# Fitting a helical minibinder to a Lachnospiraceae zinc ribbon domain-containing protein

The site on this Lachnospiraceae zinc ribbon domain-containing protein poses a mixed chemical problem. Its helices display aliphatic and aromatic side chains that can be buried, along with many carboxylates that need water or a polar partner. A binder has to cover the first without stranding the second.

Target sequence: MTYDEIIEQLEITKSKIKEIARNEYGGESWNDDLDALTEAADIVADYSKVTAQASEMSQKYEQPAMAVRRAAGLYTCPLCGKRTQVGHTHCHWCGKKLSWDREAYADRDYPHMSTKGGRRR

Starting binder, 65 residues in three helices: SDKKDDIRKNIKRLEKIEKKVSGTNPKLAKIVKILIEILKIIKDGSNDSKKILELAEEIKEIVDD

This is the structural model for those sequences.
């Protein structure tokens, strides 16, 4: 079940809970009880969205992707596209786990190609 | 945080509702019990989204019956 399907089910459940609560026994104010049920349903729906975002970030941290070589000594994160440092386990911008090939390490070990100032690139 | 306080207060309100309806509307009481369980998972900061999904599906089954 995808997070979008979960959110849809929680919205349907919220509507049905509100209907059941309105049909509860008369003679009492159900406004406070209905507010509590509505708030609970909203908290659960909001948490599902936040949990989806947190799960995506956790998968990003655990699944490696090879850094993209743009030029000699210029590597970028395959996820966010920002410049990365050869040998770092994770992109310091977005947290994506990185992998490196032997060419990346060769660029590092001959730094005149990869670490010269920004004046000439 | 303010979010944890709000969840705690909501759990207490739901516990009162569950007791109020337990003898007269067992379907609503069961739904409210499941909501309380989900809110406790959220309040504790658990990332147990699989358990929350299972509980939400259980609510759907009760509502669809």
């Amino acid at each position: 079940m995808t997070y979008d399907e979960i959110i849809e089910q929680l919205e349907i459940t919220k509507s049905k809970i509100k209907e059941i609560a309105r049909n509860e026994y008369g003679g009492e104010s159900w406004n406070d009880d209905l507010d509590a049920l509505t708030e609970a349903a909203d908290i659960v729906a909001d948490y599902s969205k936040v949990t989806a975002q947190a799960s995506e970030m956790s998968q990003k941290y655990e699944q490696p992707a090879m850094a993209v070589r743009r030029a000699a000594g210029l590597y970028t994160c395959p996820l966010c596209g920002k410049r990365t440092q050869v040998g770092h386990t994770h992109c310091h911008w977005c947290g994506k786990k990185l992998s490196w090939d032997r060419e990346a390490y060769a660029d590092r070990d001959y730094p005149h190609m990869s670490t010269k100032g920004g004046r000439r690139r | 945080s303010d979010k944890k306080d709000d969840i705690r207060k909501n759990i207490k309100r739901l516990e009162k509702i569950e007791k109020k309806v337990s003898g007269t509307n067992p379907k609503l009481a069961k739904i409210v019990k499941i909501l309380i369980e989900i809110l406790k998972i959220i309040k504790d900061g658990s990332n147990d989204s699989k358990k929350i999904l299972e509980l939400a599906e259980e609510i759907k089954e009760i509502v669809d019956d």

All structures and binding outcomes here are computational predictions, not experimental measurements. Substitutions are always in the binder, and each variant is compared with the parent, the best design up to that point.

At the start, binder helix 1 runs along the target from Trp30 to Ile43. Helix 2 meets target Ile17, Ile43, Val44 and Tyr47, and helix 3 reaches the target's N-terminal helix.

## p.Lys20Arg + p.Leu39Pro + p.Glu57Asp

The calculation disfavors this variant and finds no reliable binding mode. In the parent, Lys20 pairs with target Asp33 and lies against Trp30, Leu39 rests on target Ile43, and Glu57 only grazes the target. The substitutions at 20 and 57 conserve charge. Proline is the likeliest liability, since it lacks the backbone NH needed within helix 2.

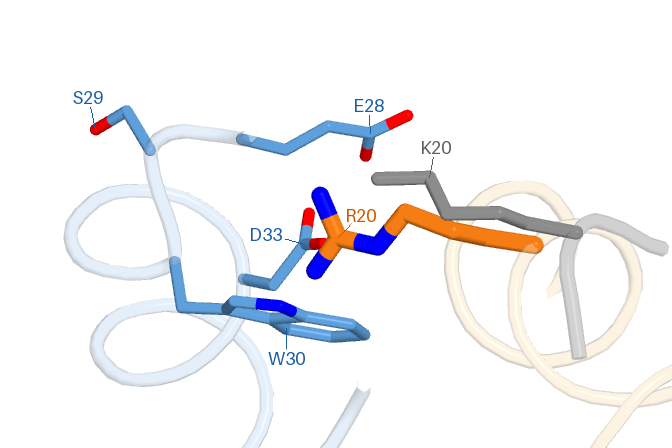
p.Lys20Arg laid onto the parent's pose near target Trp30 and Asp33, with the old side chain gray, the new one orange and target residues blue. These views use one predicted model apiece and draw its polar contacts as dashes; the text counts only contacts that most of the models share.

## p.Leu14Phe + p.Ile17Tyr + p.Leu28Trp

Predicted affinity decreases, and the complex becomes uncertain. The parent's Leu14 sits on target Ala36 and Leu37, its Ile17 on Asp33, and its Leu28 just brushes Ile20 and Glu24. Aromatic rings at all three positions may be too bulky, though their separate effects are unknown.

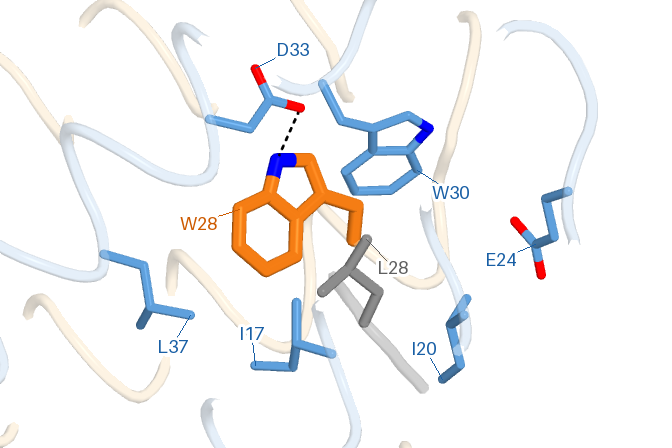
p.Leu28Trp near target Ile20, Glu24 and Trp30.

## p.Lys20Tyr + p.Asn47Met

This pair is disfavored by the calculation, which cannot place the binder with confidence. Tyrosine cannot reproduce the salt bridge from Lys20 to target Asp33, and methionine is a poor substitute for the hydrogen bond from the binder's loop residue Asn47 to target Tyr47. Either loss could matter.

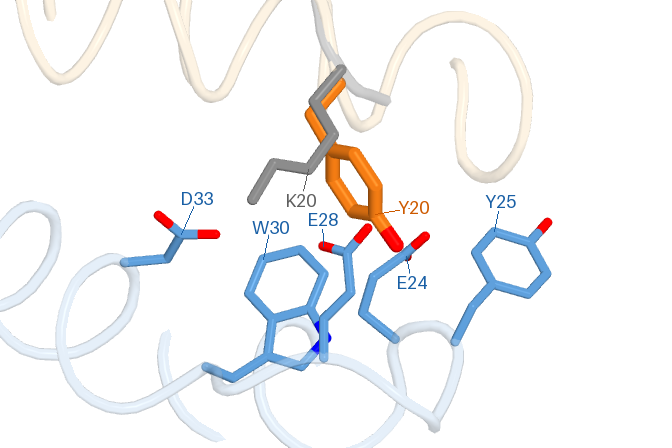
p.Lys20Tyr laid onto the parent's pose near target Trp30 and Asp33.

## p.Leu35Gln + p.Leu39Phe

Modelled affinity falls, with no convincing pose. Binder Leu35 lies at the edge of contact with target Ile17, Leu37, Ala40 and Val44, a nonpolar surface with little to offer an amide. Phenylalanine at 39 may also fit target Ile43 less well than leucine does.

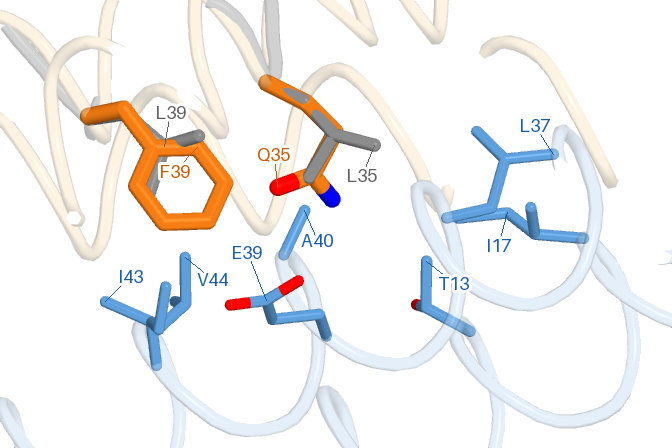
p.Leu35Gln + p.Leu39Phe laid onto the parent's pose near target Ile17, Ala40, Ile43 and Val44.

## p.Lys20Arg + p.Leu35Tyr + p.Leu53Phe

Predicted affinity increases, and this variant becomes the parent. Where Leu35 hardly reached the target, Tyr35 settles against Ile17, Ala40, Ala41 and Val44, plausibly filling unused space. Phe53 in helix 3 keeps the contact with target Ile6 and adds Met1. Arg20 preserves the salt bridge to target Asp33, though not the packing on Trp30.

The credit cannot be divided among the three. Arginine at 20 is evidently acceptable here, which suggests that its partners caused the first variant's decline.

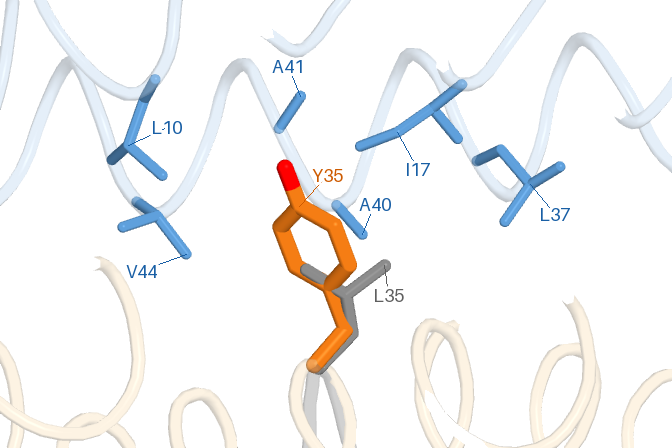
p.Leu35Tyr among target Ile17, Ala40, Ala41 and Val44.

## p.Asp6Arg + p.Ala56Gln

The calculation favors this pair, and both substitutions are carried forward. Binder Asp6 sat near target Glu39, a like charge. Arg6 forms a salt bridge with that glutamate and also lies against Ile43. In helix 3, Ala56 rested on target Leu10, whereas Gln56 makes only glancing contact, and Phe53 loses target Ile6. The charge reversal is thus the more plausible source of the gain, although it is not tested alone.

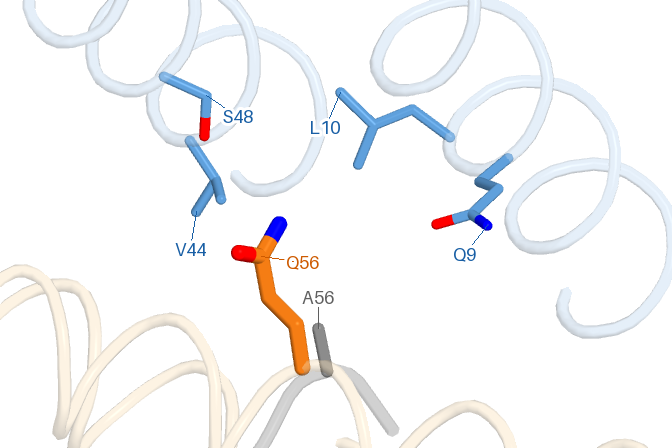
p.Ala56Gln near target Leu10, Val44 and Ser48.

## p.Leu28Ala + p.Leu39Phe + p.Asp48Tyr

Predicted affinity decreases sharply, leaving no dependable pose. In this parent, Leu28 contacts target Ala21, Leu39 covers Ala40 and Ile43, and Asp48 is peripheral, near Tyr47. Alanine removes most of one nonpolar side chain, while phenylalanine enlarges another. Both variants containing Phe39 are disfavored, which casts suspicion on it without isolating it.

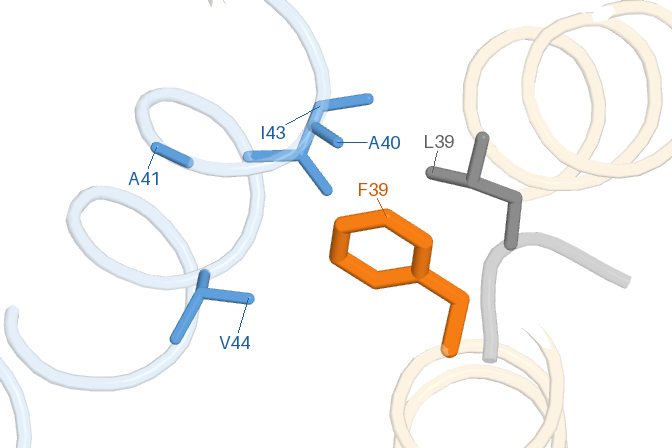
p.Leu39Phe near target Ala40, Ile43 and Val44.

## p.Lys60Arg

Predicted affinity is essentially unchanged, so the parent stays. Lys60 in helix 3 skims target Gln9 and Thr13, and Arg60 lies more closely against Gln9. Small gains elsewhere come with the loss of binder Asn10's contact with target Ile43. Either basic residue appears to serve at this edge.

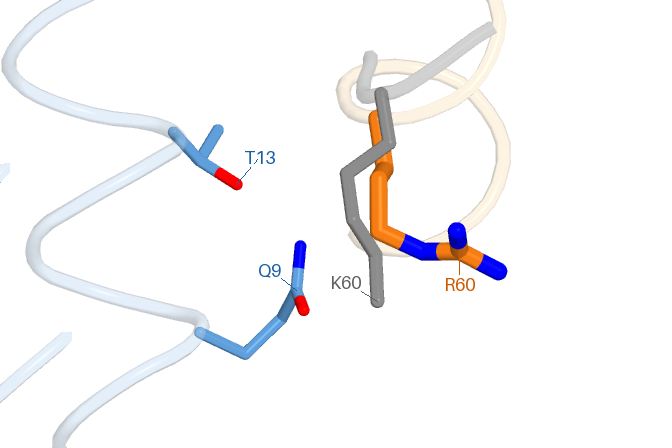
p.Lys60Arg beside target Gln9 and Thr13.

## p.Leu39Arg + p.Ile52Thr + p.Phe53Tyr

This variant is strongly disfavored by the calculation, and its placement is unresolved. Each substitution adds polarity at a nonpolar contact: Leu39 on target Ala40 and Ile43, Ile52 on Tyr47, and Phe53 on Met1. Burying arginine's charge against a hydrophobic patch may be especially costly.

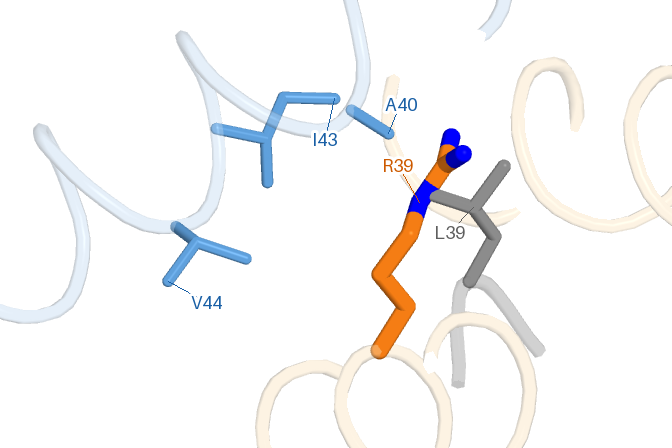
p.Leu39Arg near target Ala40, Ile43 and Val44.

## p.Asn10Thr + p.Asn25Ser + p.Ile41Val

The calculation is about neutral on this set, and it is not kept. Thr10 lacks the hydrogen bonds from Asn10 to the backbone of target Ala36 and Ala40, but retains the packing on Glu39, Ala40 and Ile43. In the binder's loop, Ser25 trades a hydrogen bond to the backbone of target Ile20 for one to Glu24, and touches Tyr25. Position 41 has no persistent target contact with either side chain. Gains and losses may roughly cancel.

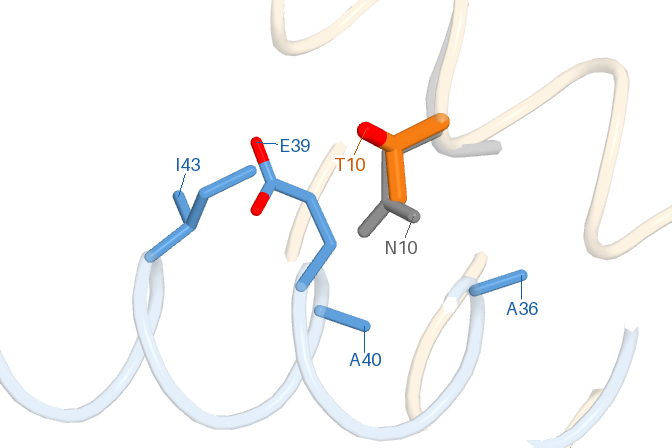
p.Asn10Thr beside target Ala36, Glu39, Ala40 and Ile43.

## p.Arg6Gln + p.Arg20Glu + p.Tyr35His

A large decrease in predicted affinity follows, with no credible complex. Gln6 cannot form the salt bridge to target Glu39, and Glu20 puts a negative charge where arginine paired with target Asp33. His35 offers a smaller, more polar ring to the patch around target Ile17 and Val44. Any of these could contribute.

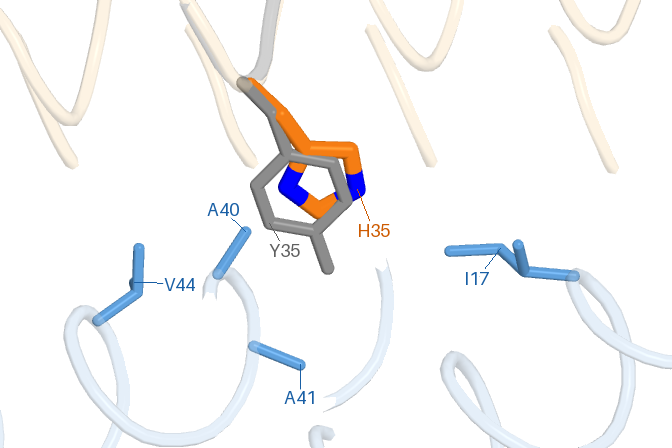
p.Tyr35His laid onto the parent's pose near target Ile17, Ala40, Ala41 and Val44.

## p.Asn10Glu + p.Leu14Met + p.Phe53Leu

The calculation strongly disfavors this combination, and the binder shifts on the target. Locally, much survives. Glu10 keeps a hydrogen bond to the backbone of target Ala40, and Met14 adds Ala40 to the Ala36 and Leu37 contacts of leucine. However, Leu53 loses touch with the target, and binder Arg13 loses its bonds to target Asp32 and Glu39. A new carboxylate beside Glu39 may unsettle this charged network.

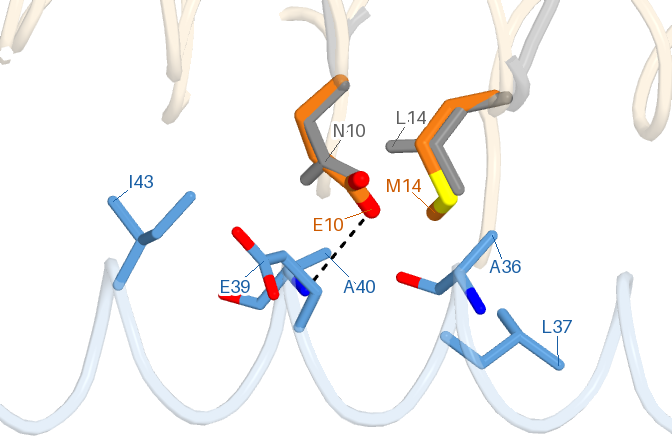
p.Asn10Glu + p.Leu14Met near target Ala36, Leu37, Glu39 and Ala40.

## p.Ile42Met

Predicted affinity increases greatly, making this variant the parent. Ile42 in helix 2 lay against target Val44 and Tyr47. Met42 keeps both and extends to Tyr3, probably because its longer, unbranched side chain can bend between the nonpolar surfaces.

The whole pose shifts as well. Binder Arg6 gains a salt bridge to target Asp46, Ile17 reaches Leu37, and Arg20 hydrogen-bonds to Ser29. Tyr35 now faces target Gln9, Leu10 and Thr13. Some contacts lapse, including the salt bridge from Arg13 to target Glu39. The gain belongs to this one substitution, but may act through the wider rearrangement.

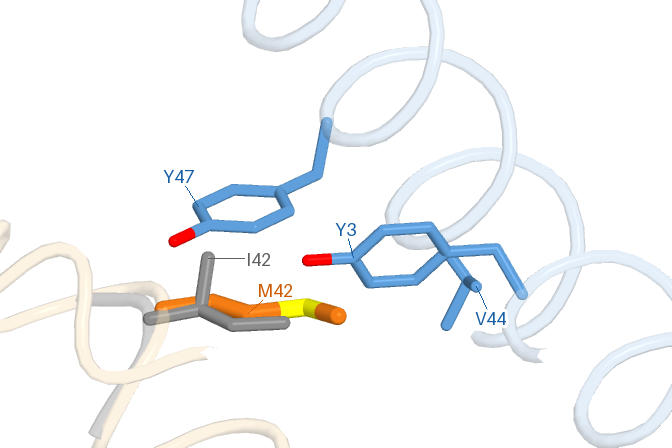
p.Ile42Met with target Tyr3, Val44 and Tyr47, the old binder laid onto the new pose.

## p.Met42Tyr

Tyrosine here is heavily disfavored by the calculation, and no trustworthy pose remains. The space that Met42 occupies among target Tyr3, Val44 and Tyr47 seems to accept a flexible chain but not a broad, rigid phenol. Added size alone therefore does not explain methionine's advantage over isoleucine.

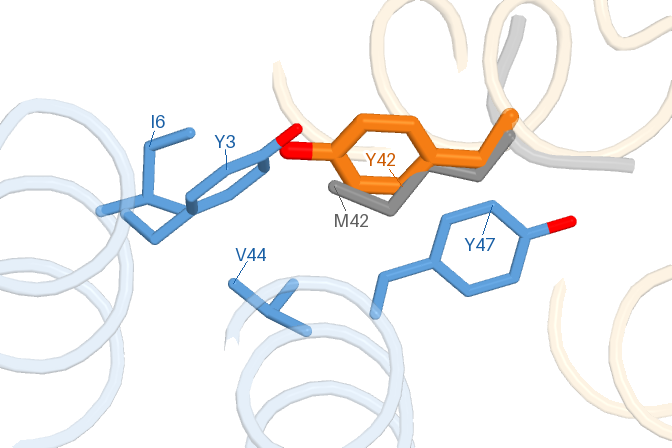
p.Met42Tyr near target Tyr3, Ile6, Val44 and Tyr47.

## p.Arg6Thr + p.Arg20His + p.Ile52Leu

Computed affinity drops steeply, and the binding mode is no longer well defined. Arg6 bridged target Glu39 and Asp46, while Arg20 engaged Ser29, Trp30 and Asp33. Threonine and a mostly neutral histidine are too short and too little charged to be likely replacements. Leu52 also changes the branching against target Tyr3 and Tyr47, so the arginines cannot take all the blame.

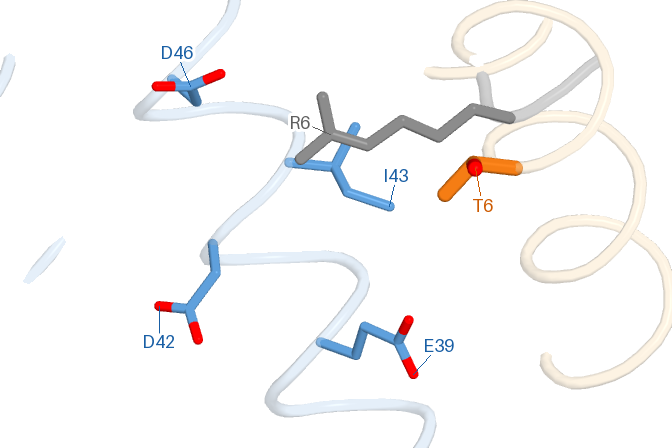
p.Arg6Thr laid onto the parent's pose near target Glu39, Ile43 and Asp46.

## p.Leu28Tyr

This single substitution brings a large decrease in predicted affinity. Leu28 lay against target Thr13 and Lys16, whereas Tyr28 meets Tyr25 and Leu37 in a shifted pose. Some new contacts form, but binder Arg20 loses its hydrogen bonds to target Ser29, and Ile17 leaves Leu37. The ring appears to dislodge the arrangement that came with Met42.

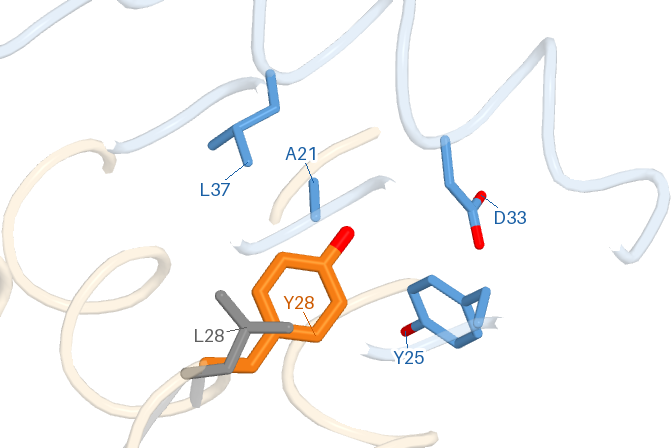
p.Leu28Tyr near target Ala21, Tyr25 and Leu37, the old binder laid onto the new pose.

## p.Leu14Lys + p.Phe53Leu

The pair is strongly disfavored by the calculation, which cannot settle on a complex. Lys14 brings a charge to the nonpolar contact with target Ala36 and Leu37, and Leu53 removes the ring lying on target Thr2 and Tyr3. Desolvating the lysine is a plausible cost, though the two effects are not separated.

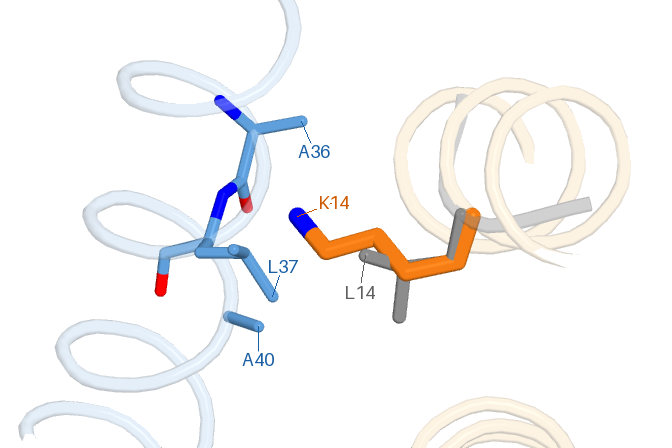
p.Leu14Lys laid onto the parent's pose near target Ala36, Leu37 and Ala40.

## p.Arg6Lys + p.Phe53Gln

Predicted affinity holds about level, and the parent is retained. Lys6 touches target Glu39 without arginine's salt bridges, and Gln53 only grazes target Thr2. Other binder residues may compensate: Lys3 pairs with target Asp46, while Asn10 and Arg13 bond to Glu39. The acidic patch seems to accept different cationic partners. The ring at 53 is dispensable in this setting, which points toward Lys14 as the previous variant's larger problem.

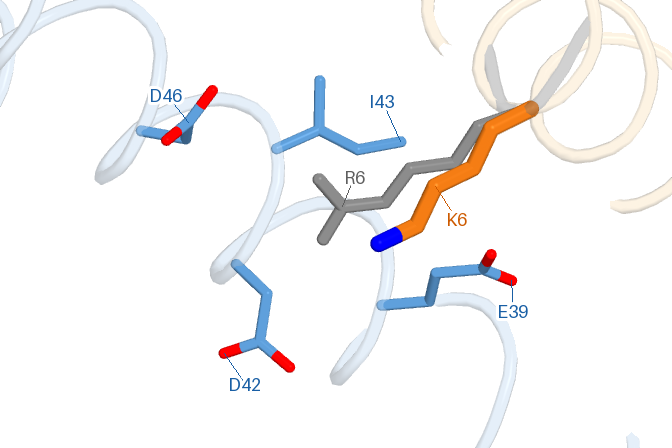
p.Arg6Lys near target Glu39, Ile43 and Asp46.

## p.Asn10Thr + p.Ile17Val + p.Met42Gln

Predicted affinity decreases substantially. Gln42 keeps target Tyr47 but loses Tyr3 and Val44, so a polar chain of similar length does not reproduce methionine's packing. Val17 still touches target Asp33 but falls short of Leu37, and Thr10 gives up the hydrogen bond to the backbone of target Ala36. Thr10 appeared in a neutral variant of an earlier parent, so the lost nonpolar contacts are the likelier cause.

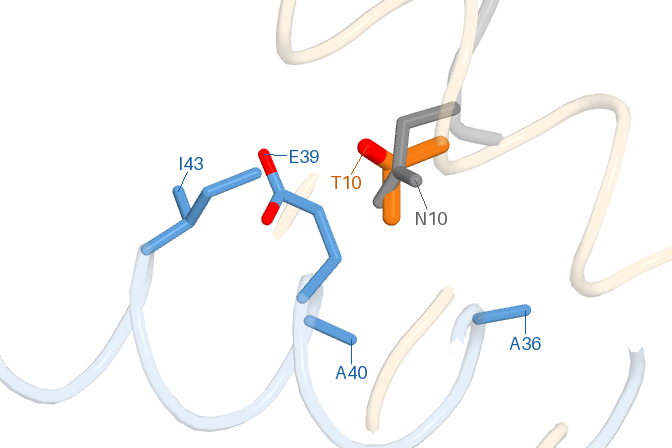
p.Asn10Thr near target Ala36, Glu39, Ala40 and Ile43, the old binder laid onto the new pose.

## The resulting design

The best design overall is the p.Ile42Met variant, which differs from the start by p.Asp6Arg + p.Lys20Arg + p.Leu35Tyr + p.Ile42Met + p.Leu53Phe + p.Ala56Gln. The calculation favors it far above the starting binder and models its interface with confidence.

Final sequence: SDKKDRIRKNIKRLEKIEKRVSGTNPKLAKIVKIYIEILKIMKDGSNDSKKIFELQEEIKEIVDD

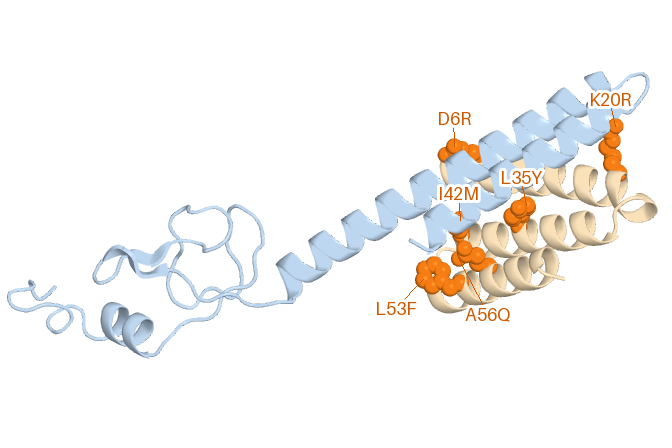
The whole final complex, with the target pale blue, the binder pale orange and the side chains that differ from the start as orange spheres.

## What this target wants from a binder

The predictions favor a closely fitted nonpolar core. The clearest preference is for flexible methionine at binder position 42, against target Tyr3, Val44 and Tyr47. Around it they favor aliphatic side chains: Leu14 and Ile17 at target Leu37, Leu28 at Thr13 and Lys16, Leu39 at Ile43, and Ile52 at Tyr3 and Tyr47. Tyrosine suits position 35, where it both packs and hydrogen-bonds along target Gln9, Leu10 and Thr13.

Along helix 1, the predictions favor positive charge facing the target's carboxylates, with Arg6 at Glu39 and Asp46, Arg13 and Lys16 at Asp32, and Arg20 at Asp33. There is some latitude, since lysine at 6 with glutamine at 53 is tolerated, as is arginine at 60 in an earlier parent.

The firmest things to avoid are tyrosine at 28 and at 42, each disfavored on its own. Combined substitutions also argue, less directly, against charge at 14 or 39, proline or phenylalanine at 39, glutamine at 35 or 42, and acidic residues facing the target's own acids.